Substitutions in a nanobody against a Roseburia DUF3237 protein

The target is a DUF3237 domain-containing protein from Roseburia.

Target sequence: MEVLKLYIHVNGCEKVESECATVQMISFDGRCDGDYFRGEILPGGVDTQIYYKDQPSKLSARYLVQGIDHTGRGCRIFIENNGIMYDGETITRPVIYTDSIALKWMETASMHGTLTVVEGQPVITIYTDKNKNSGKGGKGSAT

Starting nanobody (VHH), numbered sequentially rather than by an antibody scheme: DVQLQASGGGSVQAGGSLRLSCVASQNISSFVKMGWYRQVPGSQRERVALIFNSDTDYAGSVEGRFTISRDNAKNSIYLQMNNLKPEDSAVYYCRAQALFVYWGQGTQVTVSS

The two are predicted to dock like this:
């Protein structure tokens, strides 16, 4: 079940190249939409990407979103989205903390993320994993 | 959005040479990895050559015969293929990677004995 969709606006990149890896630190902001939360990505978001020659590359994005949960209350959500880029596909595992009572279930839910391009814009979609404990807790769970 | 246009395939007799070209719609210095892959029907794509930073790497079956290069001014990467063998016959694809992976449409190489 989709719970968050993040529309990314890249605004900077710093890079270092070594013999074994290329590291890029991508600065970004943007917006977040979904049935459970709507808001903006606050300044200071960074995606650290590590590319290897002969093994899957890694990414780790750390950022805050600020907006309104589905109960109409203002809140912030911290997201650390960690992933592996393998053969053209990226799968992520988010770590989430929030001050929203209604969205507190996101702190312990089993979730994953995917990375796509929509009309030239990077889009991250976060899903609850298959229904072991979905539809329980806050209103943000999958059916 | 990034586009890759591969060209330069064709038919050649064994021992001959071909040069493949791949032109990108954006500055190729923005990619972290660039390479050439090939595929015969019924098999998975295999990597033939790679550029990673200042490093180049080749599949063992083509080492010493194929050379990958790039020209940043022309937004292009190349594969010079020398001493071609019938087993080099395949569709050749260029691939570029940063956050996303992009593929060219492929160009057919046919080597007759």
């Amino acid at each position: 079940m989709e719970v968050l969709k993040l529309y990314i606006h890249v605004n900077g990149c710093e890079k270092v190249e070594s013999e074994c890896a290329t590291v890029q630190m991508i600065s970004f902001d943007g917006r977040c939409d979904g049935d459970y939360f709507r808001g903006e990505i606050l300044p200071g978001g960074v995606d650290t990407q590590i590319y290897y020659k002969d093994q899957p590359s890694k990414l780790s994005a750390r950022y805050l979103v600020q907006g309104i949960d589905h109960t109409g209350r203002g809140c912030r959500i911290f997201i650390e989205n960690n992933g592996i880029m393998y053969d053209g596909e990226t799968i992520t595992r988010p770590v989430i903390y929030t001050d929203s009572i209604a969205l507190k279930w996101m702190e312990t839910a089993s979730m994953h993320g995917t990375l796509t391009v929509v009309e030239g814009q990077p889009v991250i979609t976060i899903y609850t994993d298959k229904n072991k404990n979905s539809g329980k807790g806050g209103k943000g769970s999958a059916t | 959005d990034v586009q890759l246009q591969a060209s330069g395939g064709g038919s050649v007799q064994a021992g001959g040479s071909l040069r493949l070209s791949c032109v990108a719609s954006q500055n190729i210095s923005s990619f972290v990895k660039m390479g050439w892959y090939r595929q015969v029907p019924g098999s998975q794509r295999e990597r033939v050559a790679l550029i990673f930073n200042s490093d180049t790497d080749y599949a063992g079956s083509v080492e010493g015969r194929f050379t990958i290069s790039r020209d940043n001014a022309k937004n292009s990467i190349y594969l010079q293929m020398n001493n071609l063998k019938p087993e080099d016959s395949a569709v050749y694809y260029c691939r570029a990677q940063a956050l996303f992976v992009y593929w060219g449409q492929g160009t057919q190489v046919t080597v007759s004995s």

All structures and all effects of substitutions here are computed predictions, not measurements.

Phe52Lys: predicted binding deteriorates sharply versus the starting design. Phe52, in the binder's CDR2, rests against target residues Ala21, Tyr51, Tyr52 and Lys53. The mutant cannot be placed reliably on the target, so its contacts are unknown. Losing a broad hydrophobic ring probably hurts, and a positive charge beside target Lys53 may add to the cost. The starting sequence remains the working design.

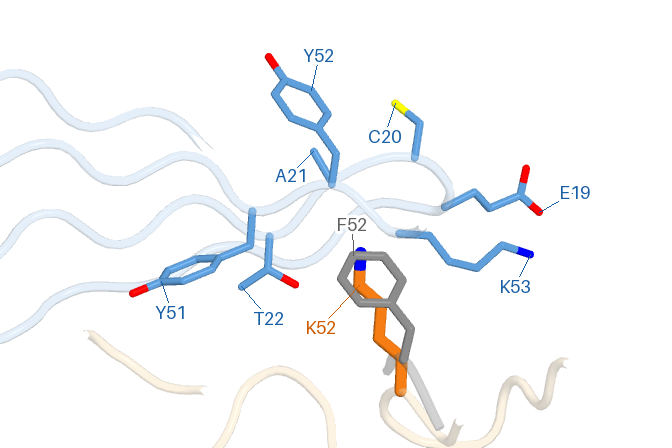
Phe52Lys laid onto the earlier pose, with the old side chain gray, the new one orange and target residues, including Ala21, Tyr51, Tyr52 and Lys53, blue. Only one of the repeated predictions is pictured each time, with dashes for its possible hydrogen bonds; a bond that most other predictions lack is treated as absent in the text.

The Lys33Phe mutant's affinity is estimated to be far lower than that of the working design. Lys33, in CDR1, hydrogen-bonds to the backbone of target Tyr52 and Lys53 and also leans on the latter. No dependable binding mode emerges with phenylalanine, plausibly because its ring has no donor to offer backbone carbonyls. Lys33 stays.

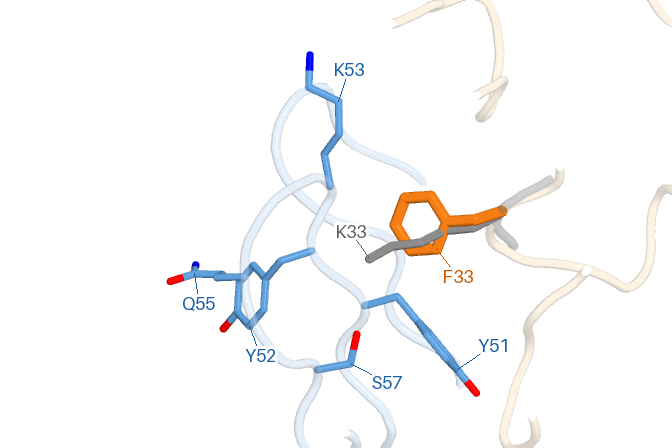
Lys33Phe superimposed on the earlier pose, beside target Tyr51, Tyr52 and Lys53.

In comparison to the working design, the binder carrying Asn53Ala shows essentially no change in predicted affinity. Asn53, in CDR2, touches target Glu17 and hydrogen-bonds to Thr22 and the backbone of Ser18. Alanine keeps only the Glu17 contact, while binder Ser29 gains a backbone hydrogen bond to target Lys15, which may offset the loss. The substitution is not carried forward.

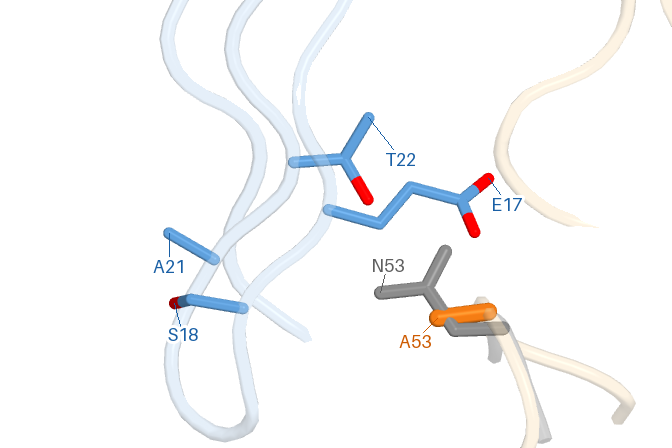
Asn53Ala with target Glu17, Ser18, Ala21 and Thr22.

Val101Ile: modelled binding improves over the working design. Valine at this CDR3 position contacts target Gly88, whereas isoleucine lies against Tyr86 and Asp87 in the same loop. Isoleucine keeps the branched, hydrophobic character and adds one carbon, which probably lets it cover the loop more fully. This mutant becomes the working design.

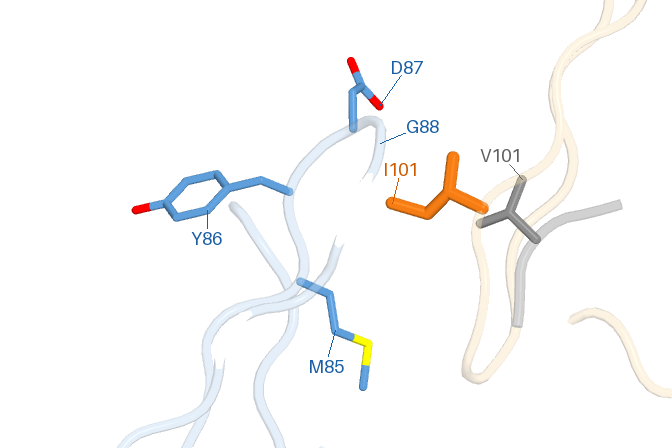
Val101Ile with target Met85, Tyr86, Asp87 and Gly88.

The Phe52Tyr mutant is estimated to bind much more weakly than the working design. The binder's Phe52 now sits among target Cys20, Ala21, Tyr51, Tyr52 and Lys53. Tyrosine adds only a hydroxyl, yet the position of the binder becomes uncertain. The site may lack either room for that group or a hydrogen-bonding partner for it, so aromaticity alone seems insufficient.

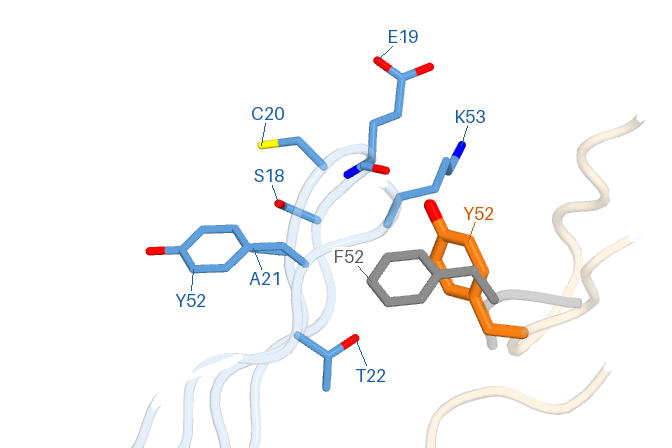
Phe52Tyr overlaid on the earlier pose, among target Cys20, Ala21, Tyr52 and Lys53.

Compared with the working design, the binder carrying Asn53Gly shows a large loss of computed affinity. Asparagine here contacts target Glu17 and hydrogen-bonds to Thr22; the glycine mutant gives no trustworthy complex. Since alanine is tolerated in the starting design, the missing hydrogen bond is unlikely to be the whole cause. Glycine also removes the beta carbon and may make CDR2 too flexible.

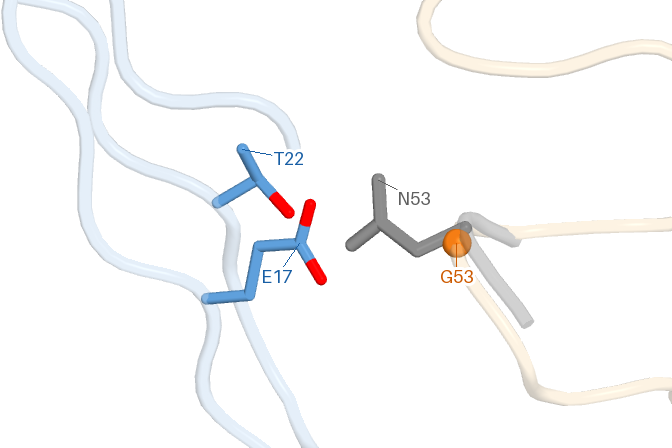
Asn53Gly set on the earlier pose, next to target Glu17 and Thr22.

Leu99Ile: predicted binding deteriorates versus the working design. With either isomer, this CDR3 residue makes a backbone hydrogen bond to target Tyr51 and rests on Leu115, so the contacts do not explain the loss. Moving the branch closer to the backbone could make the fit less comfortable. Leu99 is retained.

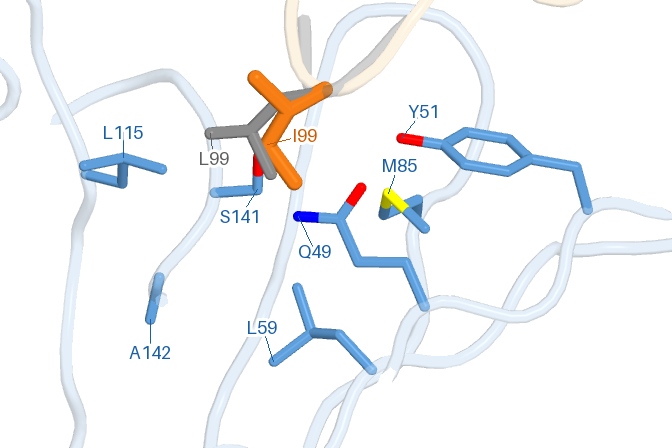
Leu99Ile with target Gln49, Tyr51, Leu59, Met85 and Leu115.

The affinity of the Phe52Leu mutant is estimated to fall far below that of the working design. Leucine keeps this CDR2 position hydrophobic, but no convincing bound arrangement results. A smaller, branched side chain presumably cannot reproduce the flat surface that phenylalanine presents between target Ala21 and the stretch from Tyr51 to Lys53.

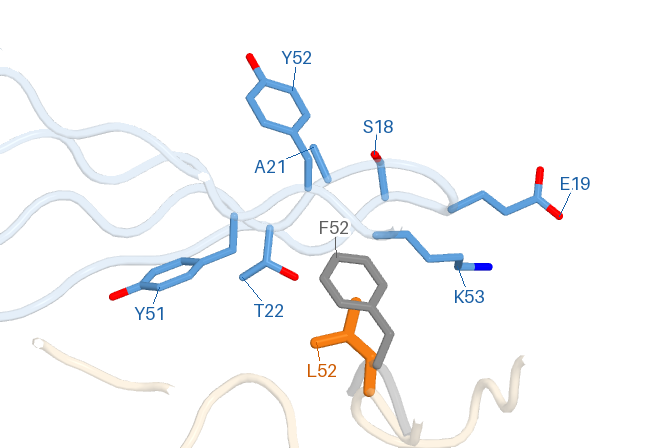
Phe52Leu laid onto the earlier pose, near target Ala21, Tyr51, Tyr52 and Lys53.

Relative to the working design, the binder carrying Asn53Leu shows a steep drop in expected affinity. Leucine cannot make asparagine's hydrogen bond to target Thr22, and the complex is too uncertain to show what it does instead. Alanine lacks that bond too, so the likelier problem is hydrophobic bulk in a polar spot beside target Glu17.

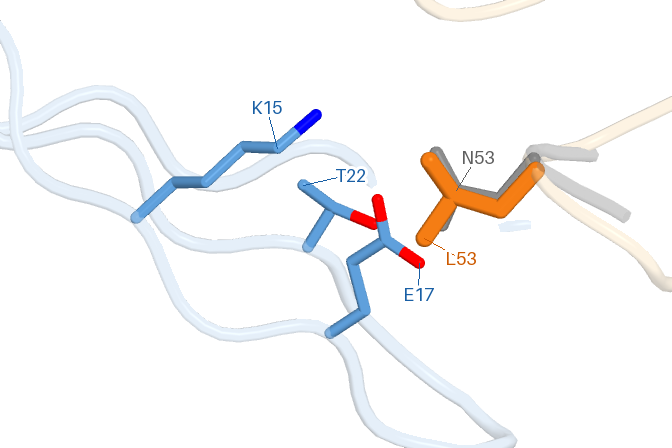
Asn53Leu superimposed on the earlier pose, with target Lys15, Glu17 and Thr22.

Asn53Asp: computed binding deteriorates severely versus the working design. Aspartate has almost the shape of asparagine, but would bring a negative charge next to target Glu17. Repulsion is a reasonable inference, although the mutant has no well-defined placement in which to check it. The binder keeps Asn53.

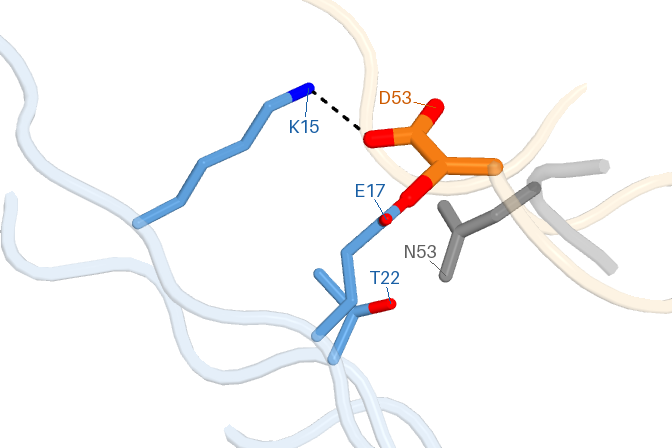
Asn53Asp with target Lys15, Glu17 and Thr22.

The Arg95Ala mutant's affinity is estimated to be much lower than that of the working design. Arg95, at the base of CDR3, forms a salt bridge with target Asp87, on the loop that binder Ile101 also touches. Alanine has neither the reach nor the charge, and the binder no longer docks with any certainty. The salt bridge probably helps anchor this side of the interface, though arginine may also support the shape of CDR3.

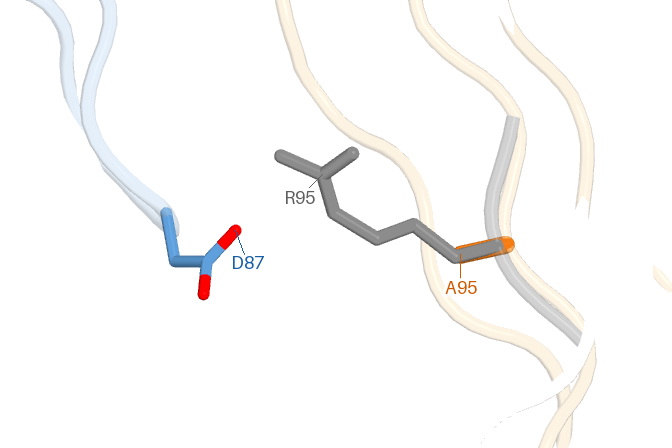
Arg95Ala overlaid on the earlier pose, with target Asp87.

Against the working design, the binder carrying Phe100Tyr shows a large predicted loss of affinity. Phe100, in CDR3, lies across target Leu115, Thr116 and Val117, a mostly hydrophobic patch. The contacts of tyrosine cannot be assigned reliably. Its hydroxyl adds length and polarity, either of which could be unwelcome on that surface.

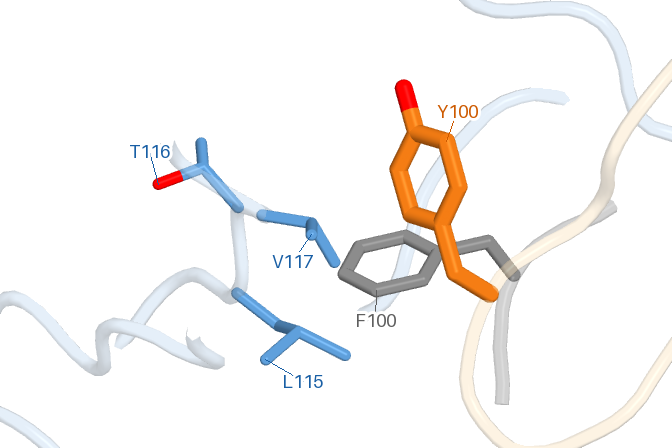
Phe100Tyr with target Leu115, Thr116 and Val117.

Ala98Ser: modelled binding weakens greatly versus the working design. This CDR3 residue keeps its backbone hydrogen bond to target Tyr51, and the losses appear elsewhere. Binder Arg47 loses its hydrogen bond to the backbone of target Lys53, binder Arg95 its salt bridge with target Asp87, and binder Gln97 its contact with target Tyr51. The added hydroxyl may disturb CDR3 enough to shift how the whole nanobody sits. Ala98 stays.

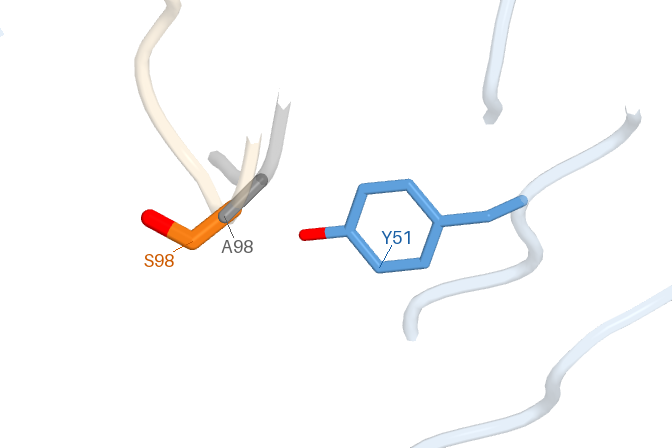
Ala98Ser with target Tyr51.

Lys33Phe, now made with Ile101 present, gives an estimated affinity far below that of the working design. The binder's lysine still hydrogen-bonds to the backbone of target Tyr52 and Lys53, and its replacement again leaves the binding mode unresolved. The same result in both backgrounds suggests that those bonds matter, although the bulk of the ring could also be responsible.

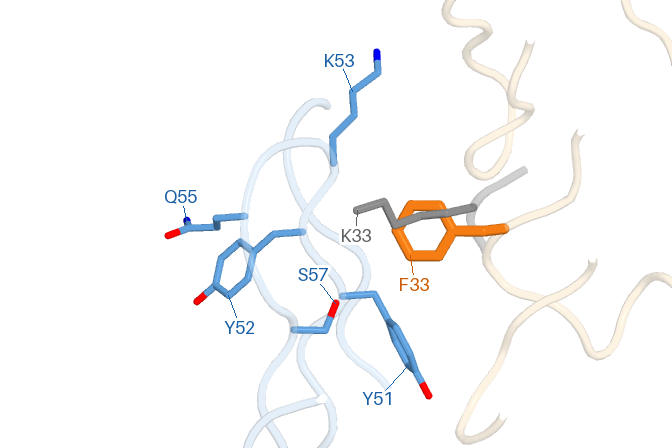
Lys33Phe with target Tyr51, Tyr52, Lys53, Gln55 and Ser57.

In comparison to the working design, the binder carrying Phe52Thr shows a heavy loss of modelled affinity. Threonine is short and partly polar, and yields no credible bound structure. It probably cannot span target Cys20, Ala21 and Tyr51 to Lys53 as phenylalanine does. Together with lysine, tyrosine and leucine, it points to a site suited to a flat, wholly nonpolar ring.

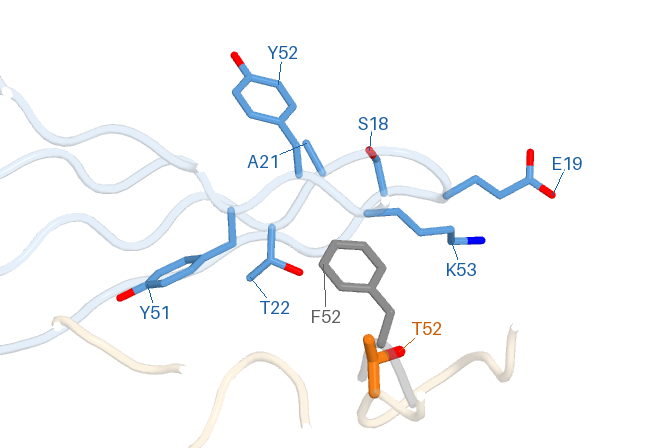
Phe52Thr set on the earlier pose, near target Ala21, Tyr51, Tyr52 and Lys53.

Phe100Leu: predicted binding improves over the working design. Leucine gives up the ring's contact with target Thr116 but keeps Leu115 and Val117, and the neighbouring binder residue Leu99 gains a contact with target Pro122. A smaller aliphatic side chain may let CDR3 settle more closely onto the hydrophobic strands, which would also fit the poor result with the larger tyrosine. This mutant, with Ile101 retained, becomes the working design.

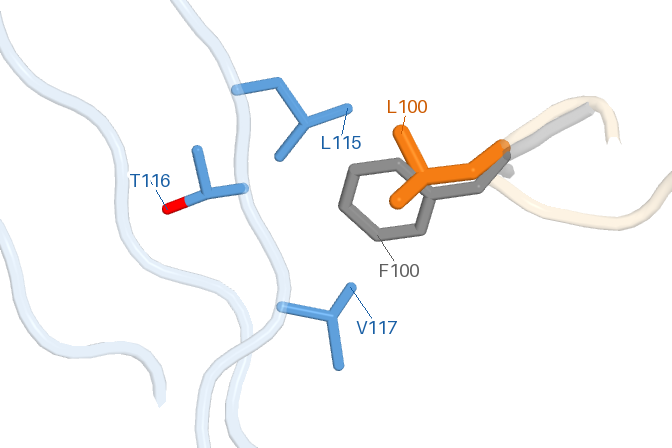
Phe100Leu with target Leu115, Thr116 and Val117.

The Asp57Glu mutant's affinity is estimated to be close to that of the working design. Asp57, in CDR2, sits near the like charge of target Asp54. The longer glutamate reaches a salt bridge with target Lys53 but remains near Asp54. The new pair may be worth little while that repulsion persists and a more flexible side chain has to be held in place. Asp57 is kept.

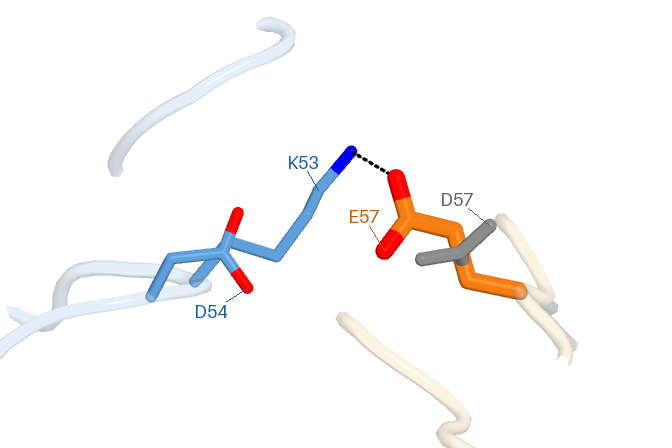
Asp57Glu with target Lys53 and Asp54.

Compared with the working design, the binder carrying Ile101Val shows a loss of predicted affinity. Restoring valine trades the contacts with target Tyr86 and Asp87 for Gly88, and the binder's framework Trp103 also loses touch with Asp87. A new salt bridge between binder Asp55 and target Lys53 apparently does not compensate. Isoleucine is thus favored with either phenylalanine or leucine at position 100, and it stays.

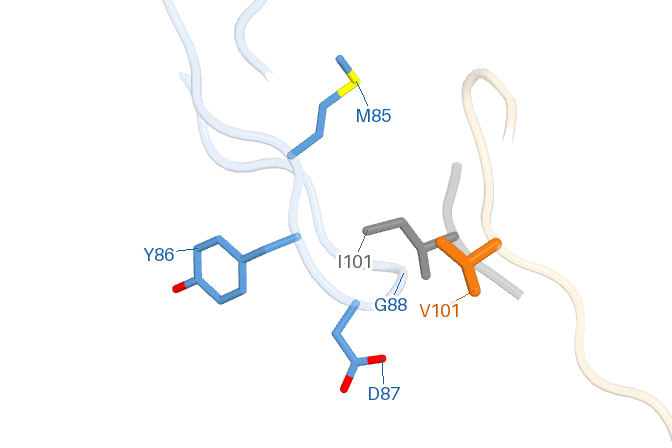
Ile101Val with target Met85, Tyr86, Asp87 and Gly88.

The best design overall carries Phe100Leu+Val101Ile. It is predicted to bind far better than the starting nanobody, and its interface is modelled with moderate confidence.

Final sequence: DVQLQASGGGSVQAGGSLRLSCVASQNISSFVKMGWYRQVPGSQRERVALIFNSDTDYAGSVEGRFTISRDNAKNSIYLQMNNLKPEDSAVYYCRAQALLIYWGQGTQVTVSS

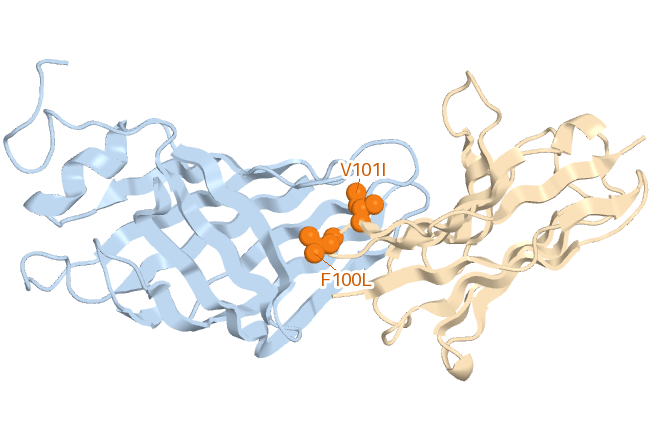
The whole final complex, with the target pale blue, the binder pale orange and the side chains changed by Phe100Leu+Val101Ile as orange spheres.

Against this target, the predictions favor a binder that holds the segment from Tyr51 to Lys53 with all three CDRs. On the binder, that means phenylalanine at 52, lysine at 33 to hydrogen-bond to the target backbone, and Ala98 and Leu99, whose own backbones bond to target Tyr51. Binder Val32, Arg47, Leu50 and Gln97 also contact this region, but their importance is untested.

The predicted gains come from fitting aliphatic side chains in CDR3 to the neighbouring surfaces: leucine at 100 against target Leu115 and Val117, and isoleucine at 101 against target Tyr86 and Asp87. Arginine is favored at binder position 95, where it pairs with target Asp87. Binder position 53 appears to suit a small, neutral side chain, asparagine or, at least in the starting design, alanine. Position 57 accepts either aspartate or glutamate.

The predictions argue against replacing the binder's Phe52, putting a ring at 33, shortening Arg95, or placing glycine, a bulky hydrophobe or a negative charge at 53. They also disfavor several changes that look conservative: an added hydroxyl at 52, 98 or 100, isoleucine at 99 and valine at 101. Neither mutant that gains a salt bridge to target Lys53 is predicted to bind better, so close nonpolar fit in CDR3, with the existing polar anchors preserved, is the best-supported route.